# Designing a minibinder for a GIY-YIG domain protein

The target is a bacterial GIY-YIG domain-containing protein.

Target sequence: MDQTYHVYILASRRNGTLYTGVTGDLAARCSQHRNGQGSQFTERYGVHRLVHAETFADVSEAIAREKAIKKWHRAWKLELIERDNPQWLDLYDRLNV

Starting binder sequence: MVKVKELEINGKRFEIYLYEKGEVYLGPDPPSSDEEIEELAKAAAEFVKKYKPPEVKEVKILPDISGEPGYEELFDKLVELIEKLLEEQ

Predicted starting complex, target first:
């Protein structure tokens, strides 16, 4: 079984409210957030746009990465997003293409 | 443009980001006690009063913390107290 894990960042908009998570099924988890079934936080603050994702083979590495990003300065989270996604495009549209 | 204040309370790091359109982000550590909430709220209200652009009628206080279970209630207390302090002279 070649299970992968994803650390991801959702945003409400460019420079908006951010949510960092980790999952074994990125498309399903993002769909849950969009449908108000992901978390109270993302539903409450309208945080649905997938703006960043990182893929890991090891769940422990993914969890450690997620915890690290959650503790970063906001400016570092913004820089991480903009490095590969300077226009803050919704990457959800690219899942299962 | 953004104004930033950093502070440490009980070994936890807090950042207050004030954006020119009136969004205020608080994080990355969640407060975990009434004392931390009170100290952070006073600092945030003072910072907003000092640096909020005059054309901004209202601020919107938002978390820069990812939702750990249970922290929503503490964040609500924080927001409520900040809003009360901003209404005071």
């Amino acid at each position: 079984m070649d299970q992968t894990y994803h650390v991801y960042i959702l945003a409400s908009r460019r420079n908006g409210t951010l949510y960092t998570g980790v999952t074994g099924d990125l498309a399903a988890r993002c769909s849950q957030h969009r449908n108000g079934q992901g978390s109270q936080f993302t539903e409450r603050y309208g945080v649905h746009r997938l703006v960043h994702a990182e893929t890991f083979a090891d769940v422990s590495e993914a969890i450690a990465r997620e915890k690290a990003i959650k503790k970063w300065h906001r400016a570092w989270k913004l820089e991480l997003i903009e490095r590969d996604n300077p226009q803050w495009l919704d990457l959800y549209d690219r899942l299962n293409v | 443009m953004v104004k930033v204040k950093e502070l440490e309370i009980n070994g936890k790091r807090f950042e207050i980001y004030l954006y020119e359109k009136g969004e205020v982000y608080l994080g990355p550590d969640p407060p975990s006690s009434d004392e931390e909430i009170e100290e952070l709220a006073k600092a945030a209200a003072e910072f907003v009063k000092k640096y909020k652009p005059p054309e901004v009628k209202e601020v919107k206080i938002l978390p820069d913390i990812s939702g750990e279970p249970g922290y929503e209630e503490l964040f609500d207390k924080l927001v409520e107290l900040i809003e009360k302090l901003l209404e005071e002279q």

Every structure and binding outcome here comes from computation, not from experimental measurement.

## The binder's strands and adjoining loop

Binder Y19 hydrogen-bonds to target R74, while binder Y25 rests against target G16, T17 and R74. Are Y19L and Y25Q together bad news for predicted binding?

Prediction: Yes, very bad news. The variant cannot be placed reliably on the target, perhaps because two aromatic side chains around R74 are gone. The starting binder remains the best design so far, the base for each variant until one improves on it.

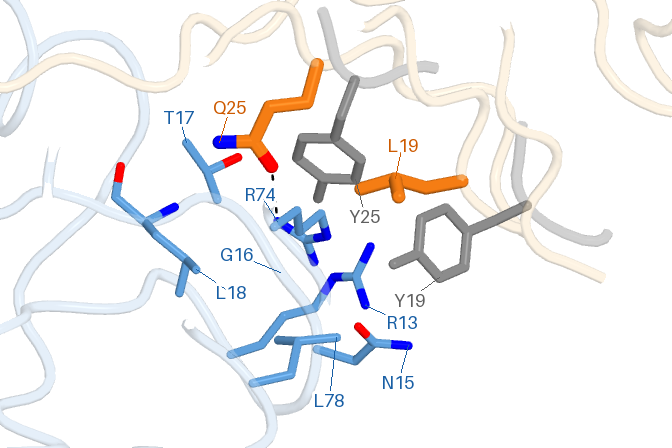
Y25Q and Y19L, with old side chains gray, new ones orange, and target residues including G16, T17 and R74 blue. In every panel, a dashed line is a polar contact in that particular model; the description keeps to bonds found in a majority of the models.

In a binder loop, D64 touches target R74 and forms a salt bridge with K77, and I65 grazes target F41. Binder E72, in helix 2, brushes target Q40, F41 and R44. Does a variant with D64N, I65L and E72D at least match the best design so far?

Prediction: No, it falls short, and its position is uncertain. Losing the charge that pairs with K77 is a plausible cause, though the changes are not separated.

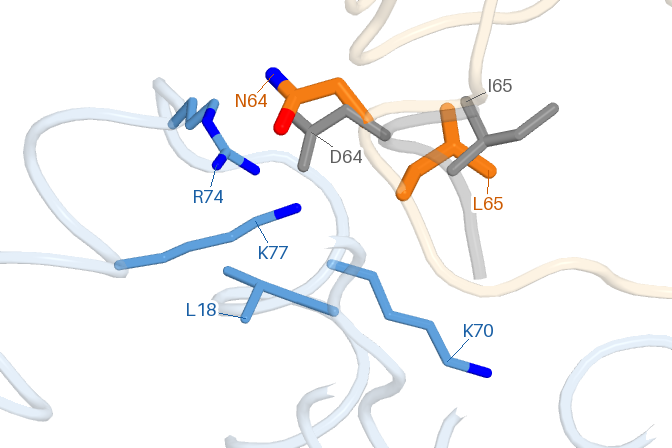
D64N and I65L near target L18, K70, R74 and K77.

Y25S removes the ring lying on target G16, T17 and R74, and L62N replaces a strand 4 leucine touching target Y45. Do they make a better binder?

Prediction: No, a worse one, with no dependable docking arrangement. Small polar side chains probably cover these surfaces less well.

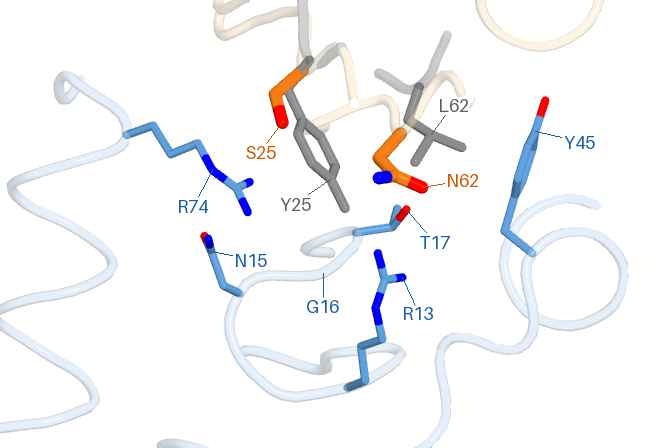
Y25S and L62N with target G16, T17, Y45 and R74.

On strand 2, binder R13 hydrogen-bonds to target H73 and the K71 backbone. Binder Y17 lies against target R74 and bonds to the A75 backbone. After R13K and Y17A, is the binder expected to attach better?

Prediction: No, less well, and the model finds no convincing fit. Lysine keeps the charge but may miss arginine's hydrogen bonds, while alanine offers neither ring nor hydroxyl.

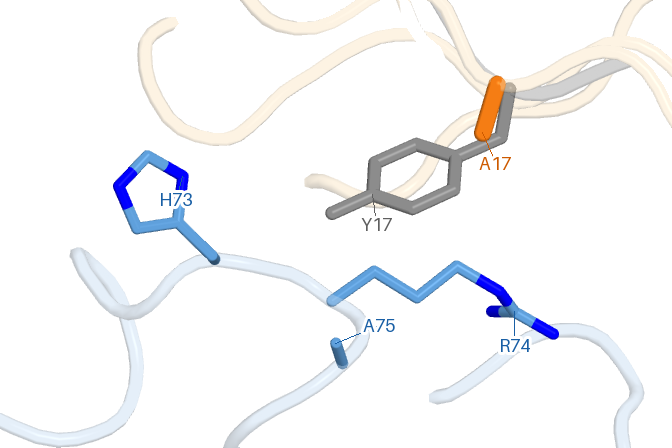
Y17A beside target H73, R74 and A75.

Binder R13 and E15 both hydrogen-bond to target H73, and binder D64 pairs with target K77. Is the combination R13E, E15T and D64W predicted to raise affinity, lower it or leave it alone?

Prediction: It lowers affinity sharply, leaving no trustworthy complex. A reversed charge, a shortened side chain and a bulky ring could each disrupt the polar contacts.

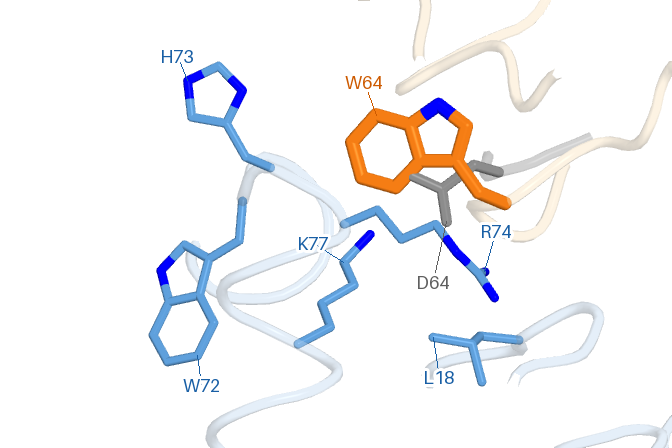
D64W among target L18, W72, H73, R74 and K77.

E15N shortens a partner of target H73, Y25M replaces the ring over target G16, T17 and R74, and P63Y enlarges a residue nestled against target F41 and Y45. Is this bad news for modelled binding?

Prediction: Yes, the variant fares far worse. Its placement is unclear, but tyrosine may be too large for the space proline occupies.

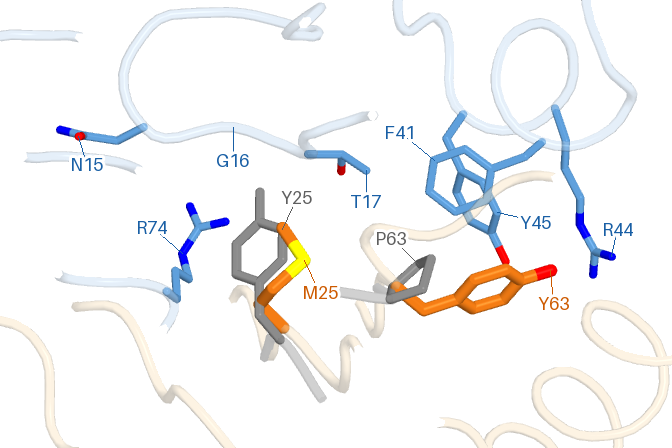
Y25M and P63Y overlaid on the earlier design's pose, near target T17, F41, Y45 and R74.

## Around target F41 and G16

Binder G67, in the loop, only skims target Y19 and F41. Is the G67P variant at least as good as the best design so far?

Prediction: Yes, and it surpasses it. P67 settles against both residues, and binder Y71 also reaches F41. Proline likely adds nonpolar contact while stiffening the loop. G67P is carried forward.

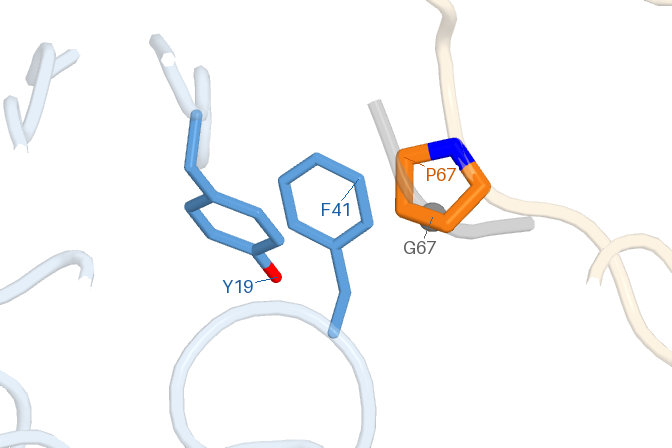
G67P beside target Y19 and F41.

Binder Y25 still covers target G16, T17 and R74, and now bonds to the T17 backbone. Binder E39, in helix 1, has no lasting target contact, and E72 grazes target Q40 and R44. Do Y25H, E39K and E72L make a better binder?

Prediction: Yes, they do. H25 keeps a ring against G16 and R74, and L72 meets target Q40 and F41. Some contacts lapse, including binder Y71 with F41 and a salt bridge from binder D64 to R74. Leucine's nonpolar contact may help, but no single change can be credited. All three are kept.

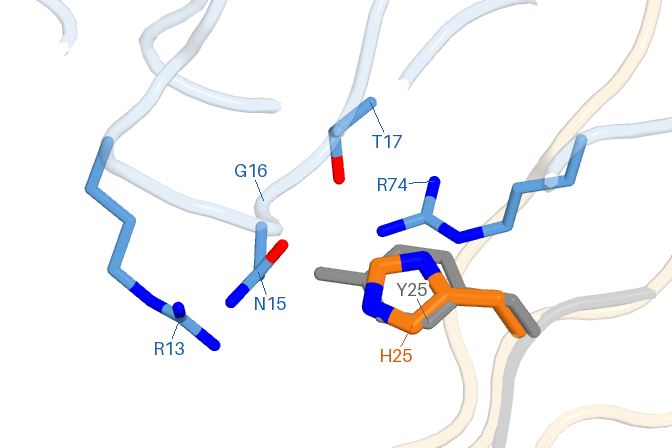
Y25H with target R13, N15, G16, T17 and R74.

## Facing target K71 to K77

Binder R13 leans on target H73 and hydrogen-bonds to it and to the K71 backbone. Is the binder expected to attach better after R13Y?

Prediction: No, less well. Y13 makes no stable target contact. Binder D64 regains its bridge to R74 and binder S66 gains contacts with target T20 and K70, but these apparently cannot replace arginine's reach and hydrogen bonds.

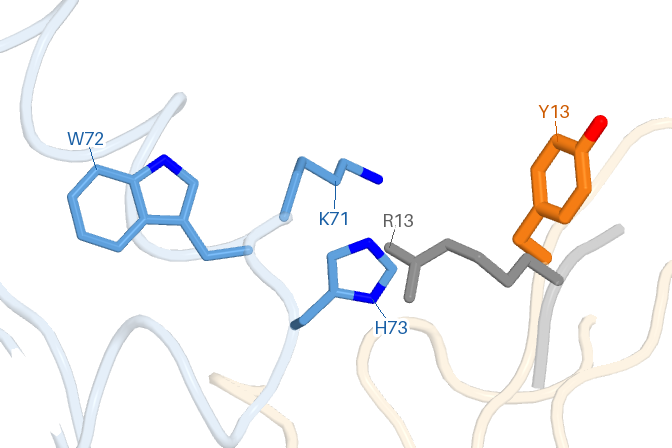
Binder R13Y near target K71, W72 and H73.

Binder E15 hydrogen-bonds to target H73 and the R74 backbone, while binder D64 and D76 form salt bridges with target K77 and R44, respectively. Would you class E15Q, D64Y and D76Q together as enhancing, reducing or neutral for predicted affinity?

Prediction: Strongly reducing, with no reliable bound structure. Removing three acids that face a positively charged surface probably costs electrostatic attraction.

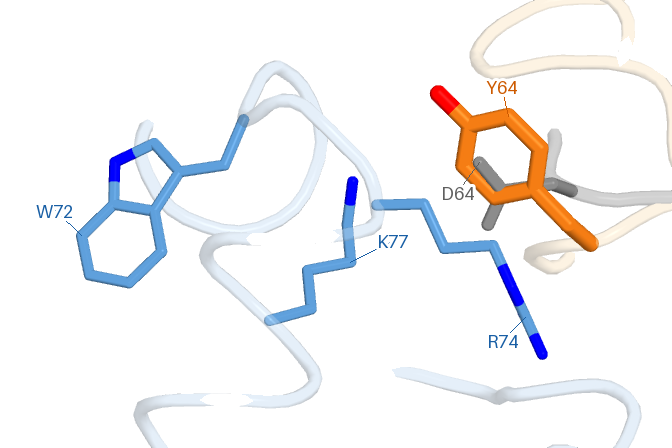
D64Y beside target W72, R74 and K77.

## Near target R13 and away from the interface

Binder L40, in helix 1, has no consistent contact with the target. Is L40I bad news for computed binding?

Prediction: Yes, it is. I40 also stays clear of the target, and binder E68 gains a salt bridge with target K70, so the contacts do not explain the loss. Isoleucine's branching near the backbone may suit the helix less well.

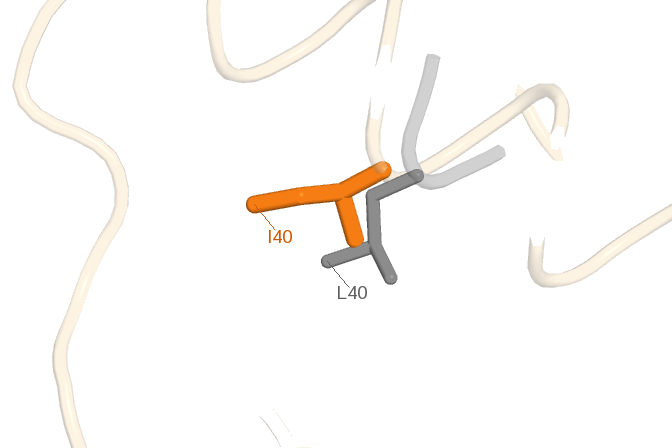
L40I, with no target residue close enough to draw.

Binder K5, in strand 1, makes no lasting target contact, while E23, in strand 3, forms a salt bridge with target R13. Does a variant with K5V and E23Y clear the bar set by the best design so far?

Prediction: Yes, and it exceeds it. Y23 lies against target R13. Binder H25 and P63 gain contacts with target T17, and the D64 backbone bonds to that of target L18. Binder P67 loses touch with target Y19, as does binder L72 with F41. A ring against arginine may seat the binder better than the salt bridge does, though K5V could contribute. Both changes are kept.

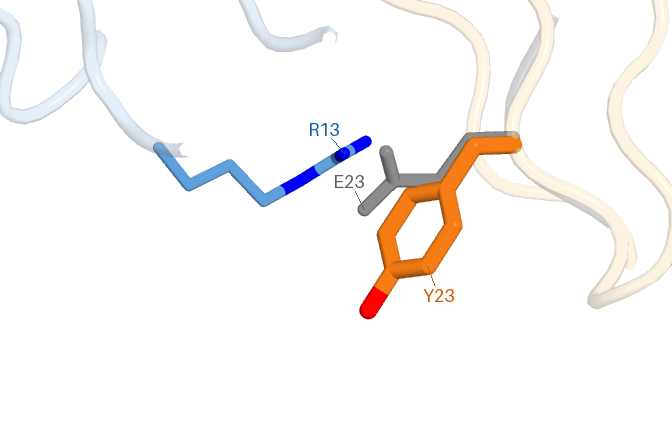
E23Y beside target R13.

Binder P30 sits in a loop without a regular partner on the target. Does P30A make a better binder?

Prediction: No, a worse one. A30 has no partner either, so contacts offer no explanation. Proline may help hold this loop in shape.

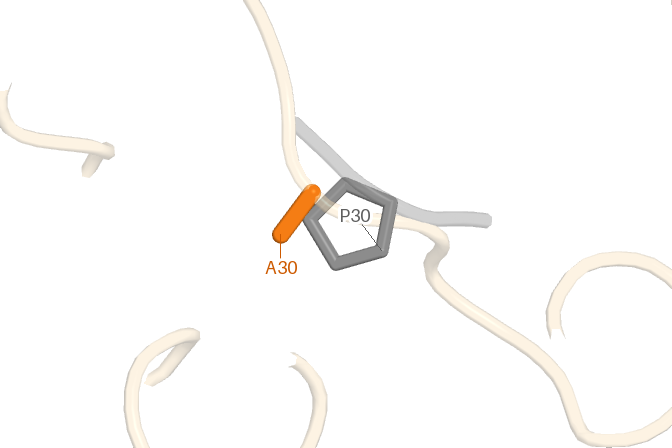
P30A, with no target residue within drawing range.

Binder loop residues E20 and E58, and L74 in helix 2, all lack persistent target contacts. After E20D, E58K and L74N, should the binder be expected to attach better?

Prediction: No, far less well. The new residues remain off the interface, but the binder's D64 backbone loses a hydrogen bond to target R74. An indirect effect on the binder's shape is possible.

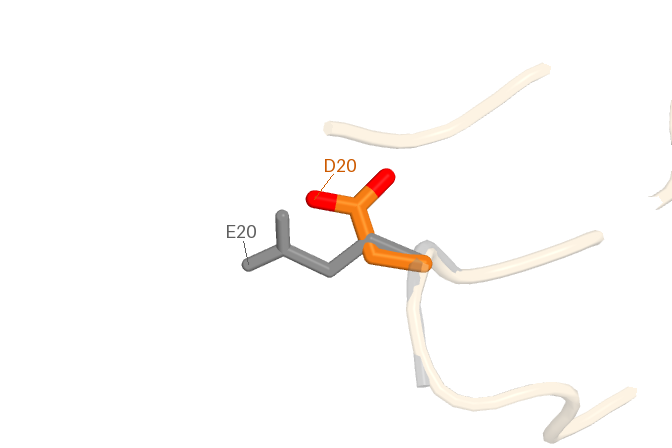
E20D, with no target residue near enough to show.

## Along target N15 to T20

Binder Y19 touches target N15 and bonds to R74. Binder D64 and S66 both pair with the target L18 backbone; D64 also bridges to R74 and K77, while S66 contacts target Y19, T20 and F41. Are Y19D, D64W and S66P together predicted to enhance affinity, reduce it or be neutral?

Prediction: They reduce it greatly, and no credible complex emerges. Tryptophan cannot form the salt bridges, and proline lacks a backbone NH to donate, so both may undermine the loop's attachment.

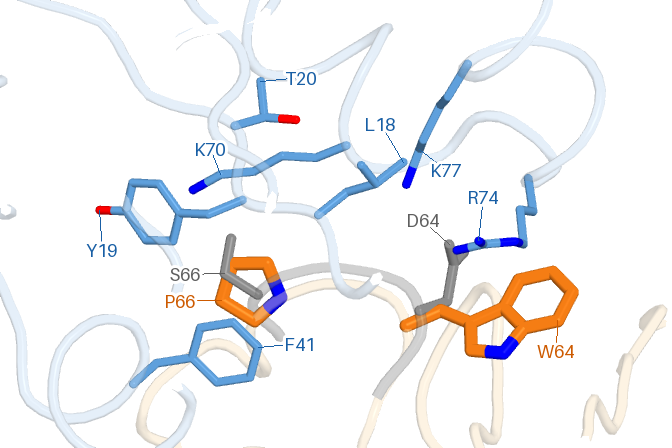
D64W and S66P with target L18, Y19, T20, F41, R74 and K77.

E20D and P30A alter two binder loop residues that have no steady hold on the target. Is the pair bad news for predicted binding?

Prediction: Yes, very bad news. Neither new residue engages the target, and the binder's P67 backbone loses its hydrogen bond to target K70. The drop exceeds that for P30A alone, suggesting that E20D adds harm indirectly.

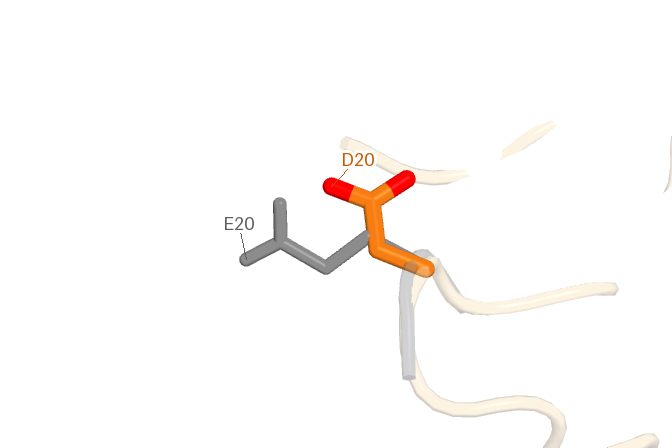
The binder's E20D change, with no target residue close enough to include.

Binder P63 contacts target T17, F41 and Y45; S66 lies along target L18 to T20 and F41; and D76 pairs with target R44. Does a variant with P63Q, S66L and D76I measure up to the best design so far?

Prediction: No, it falls far short, and its docking is unresolved. Larger side chains may crowd the loop, while isoleucine cannot preserve the salt bridge.

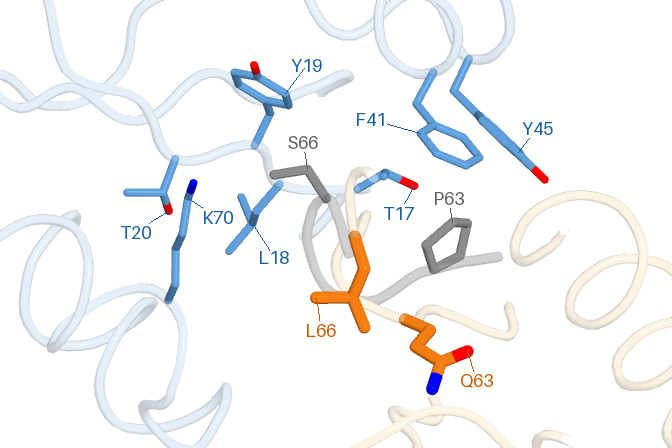
S66L and P63Q near target T17, L18, Y19, T20, F41 and Y45.

Binder Y19 contacts target N15 and R74, while P67 rests on target F41 and bonds through its backbone to K70. Do Y19D and P67N make a better binder?

Prediction: No, a much worse one, without a reliable placement. Losing tyrosine's reach, proline's rigid nonpolar ring, or both could account for it.

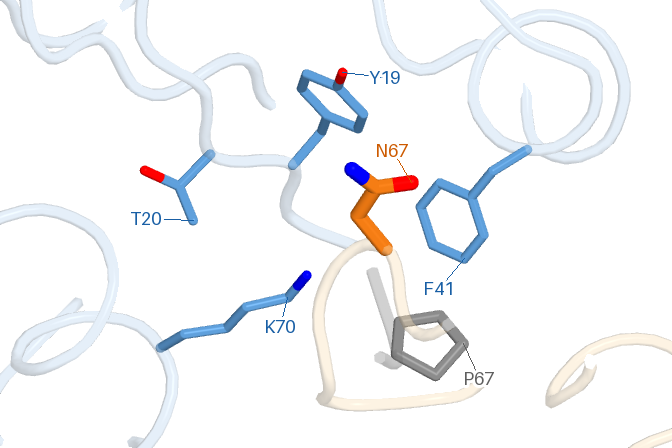
P67N overlaid on the earlier design's pose, with target Y19, T20, F41 and K70.

V5K, H25Y and P67G restore three starting residues. Binder V5 has no stable target contact, H25 covers target G16, T17 and R74 and bonds to the N15 backbone, and P67 meets target F41 and K70. Is this variant expected to attach better?

Prediction: No, far less well. K5 stays off the target, Y25 covers the same patch but bonds to the T17 backbone, and G67 only grazes F41. Despite some gains elsewhere, binder I65 loses contact with target T20 and K70, and the D64 backbone loses its bond to R74. A looser loop would fit the earlier G67P result, though the other reversals may matter too.

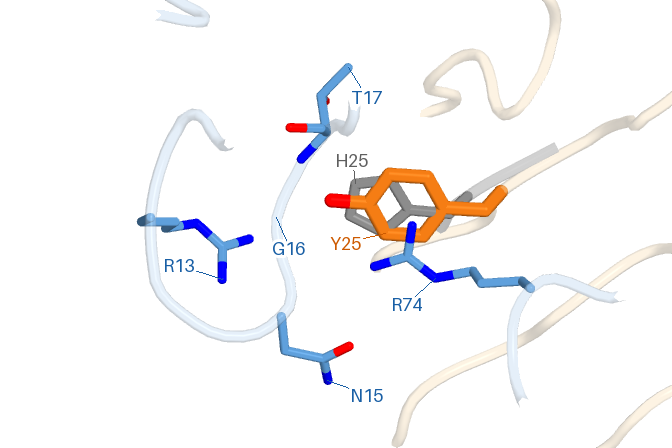
H25Y with target R13, N15, G16, T17 and R74.

## The whole interface

The best design overall carries K5V, E23Y, Y25H, E39K, G67P and E72L. Its complex is modelled with confidence, and it is predicted to bind far better than the starting binder.

Final sequence: MVKVVELEINGKRFEIYLYEKGYVHLGPDPPSSDEEIEKLAKAAAEFVKKYKPPEVKEVKILPDISPEPGYLELFDKLVELIEKLLEEQ

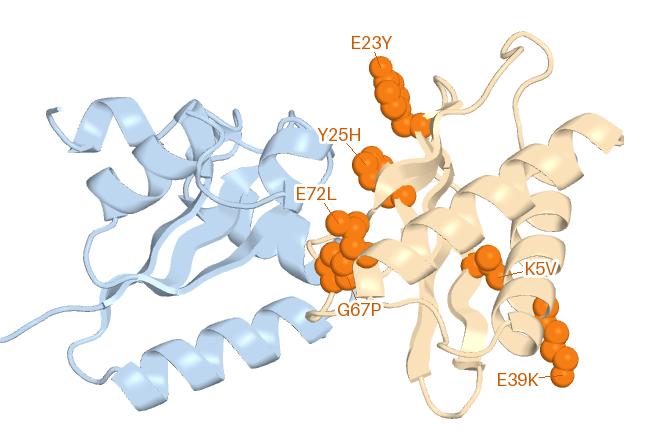
The final complex, with the target pale blue, the binder pale orange and side chains that differ from the start as orange spheres.

The predictions favor a binder whose residues 62 to 67 fit closely along target T17 to T20, F41 and Y45. Binder L62, P63 and I65 supply nonpolar contact, while D64 and S66 pair with the target backbone. Proline at 67 is the one improvement shown in isolation.

On the binder's strands, they favor arginine at 13 and glutamate at 15 beside target H73, tyrosines at 17 and 19 and histidine at 25 around target R74, and tyrosine at 23 against target R13. Binder D64 complements target R74 and K77, and binder D76 complements target R44. Apart from arginine at 13, these preferences are inferred from contacts and combined changes.

The predictions argue against removing those acids, trading the rings at 17, 19 and 25 for nonaromatic side chains, or adding bulk at 63, 64 and 66. They also favor retaining binder P30, L40 and probably E20, since even modest changes away from the target can weaken computed binding.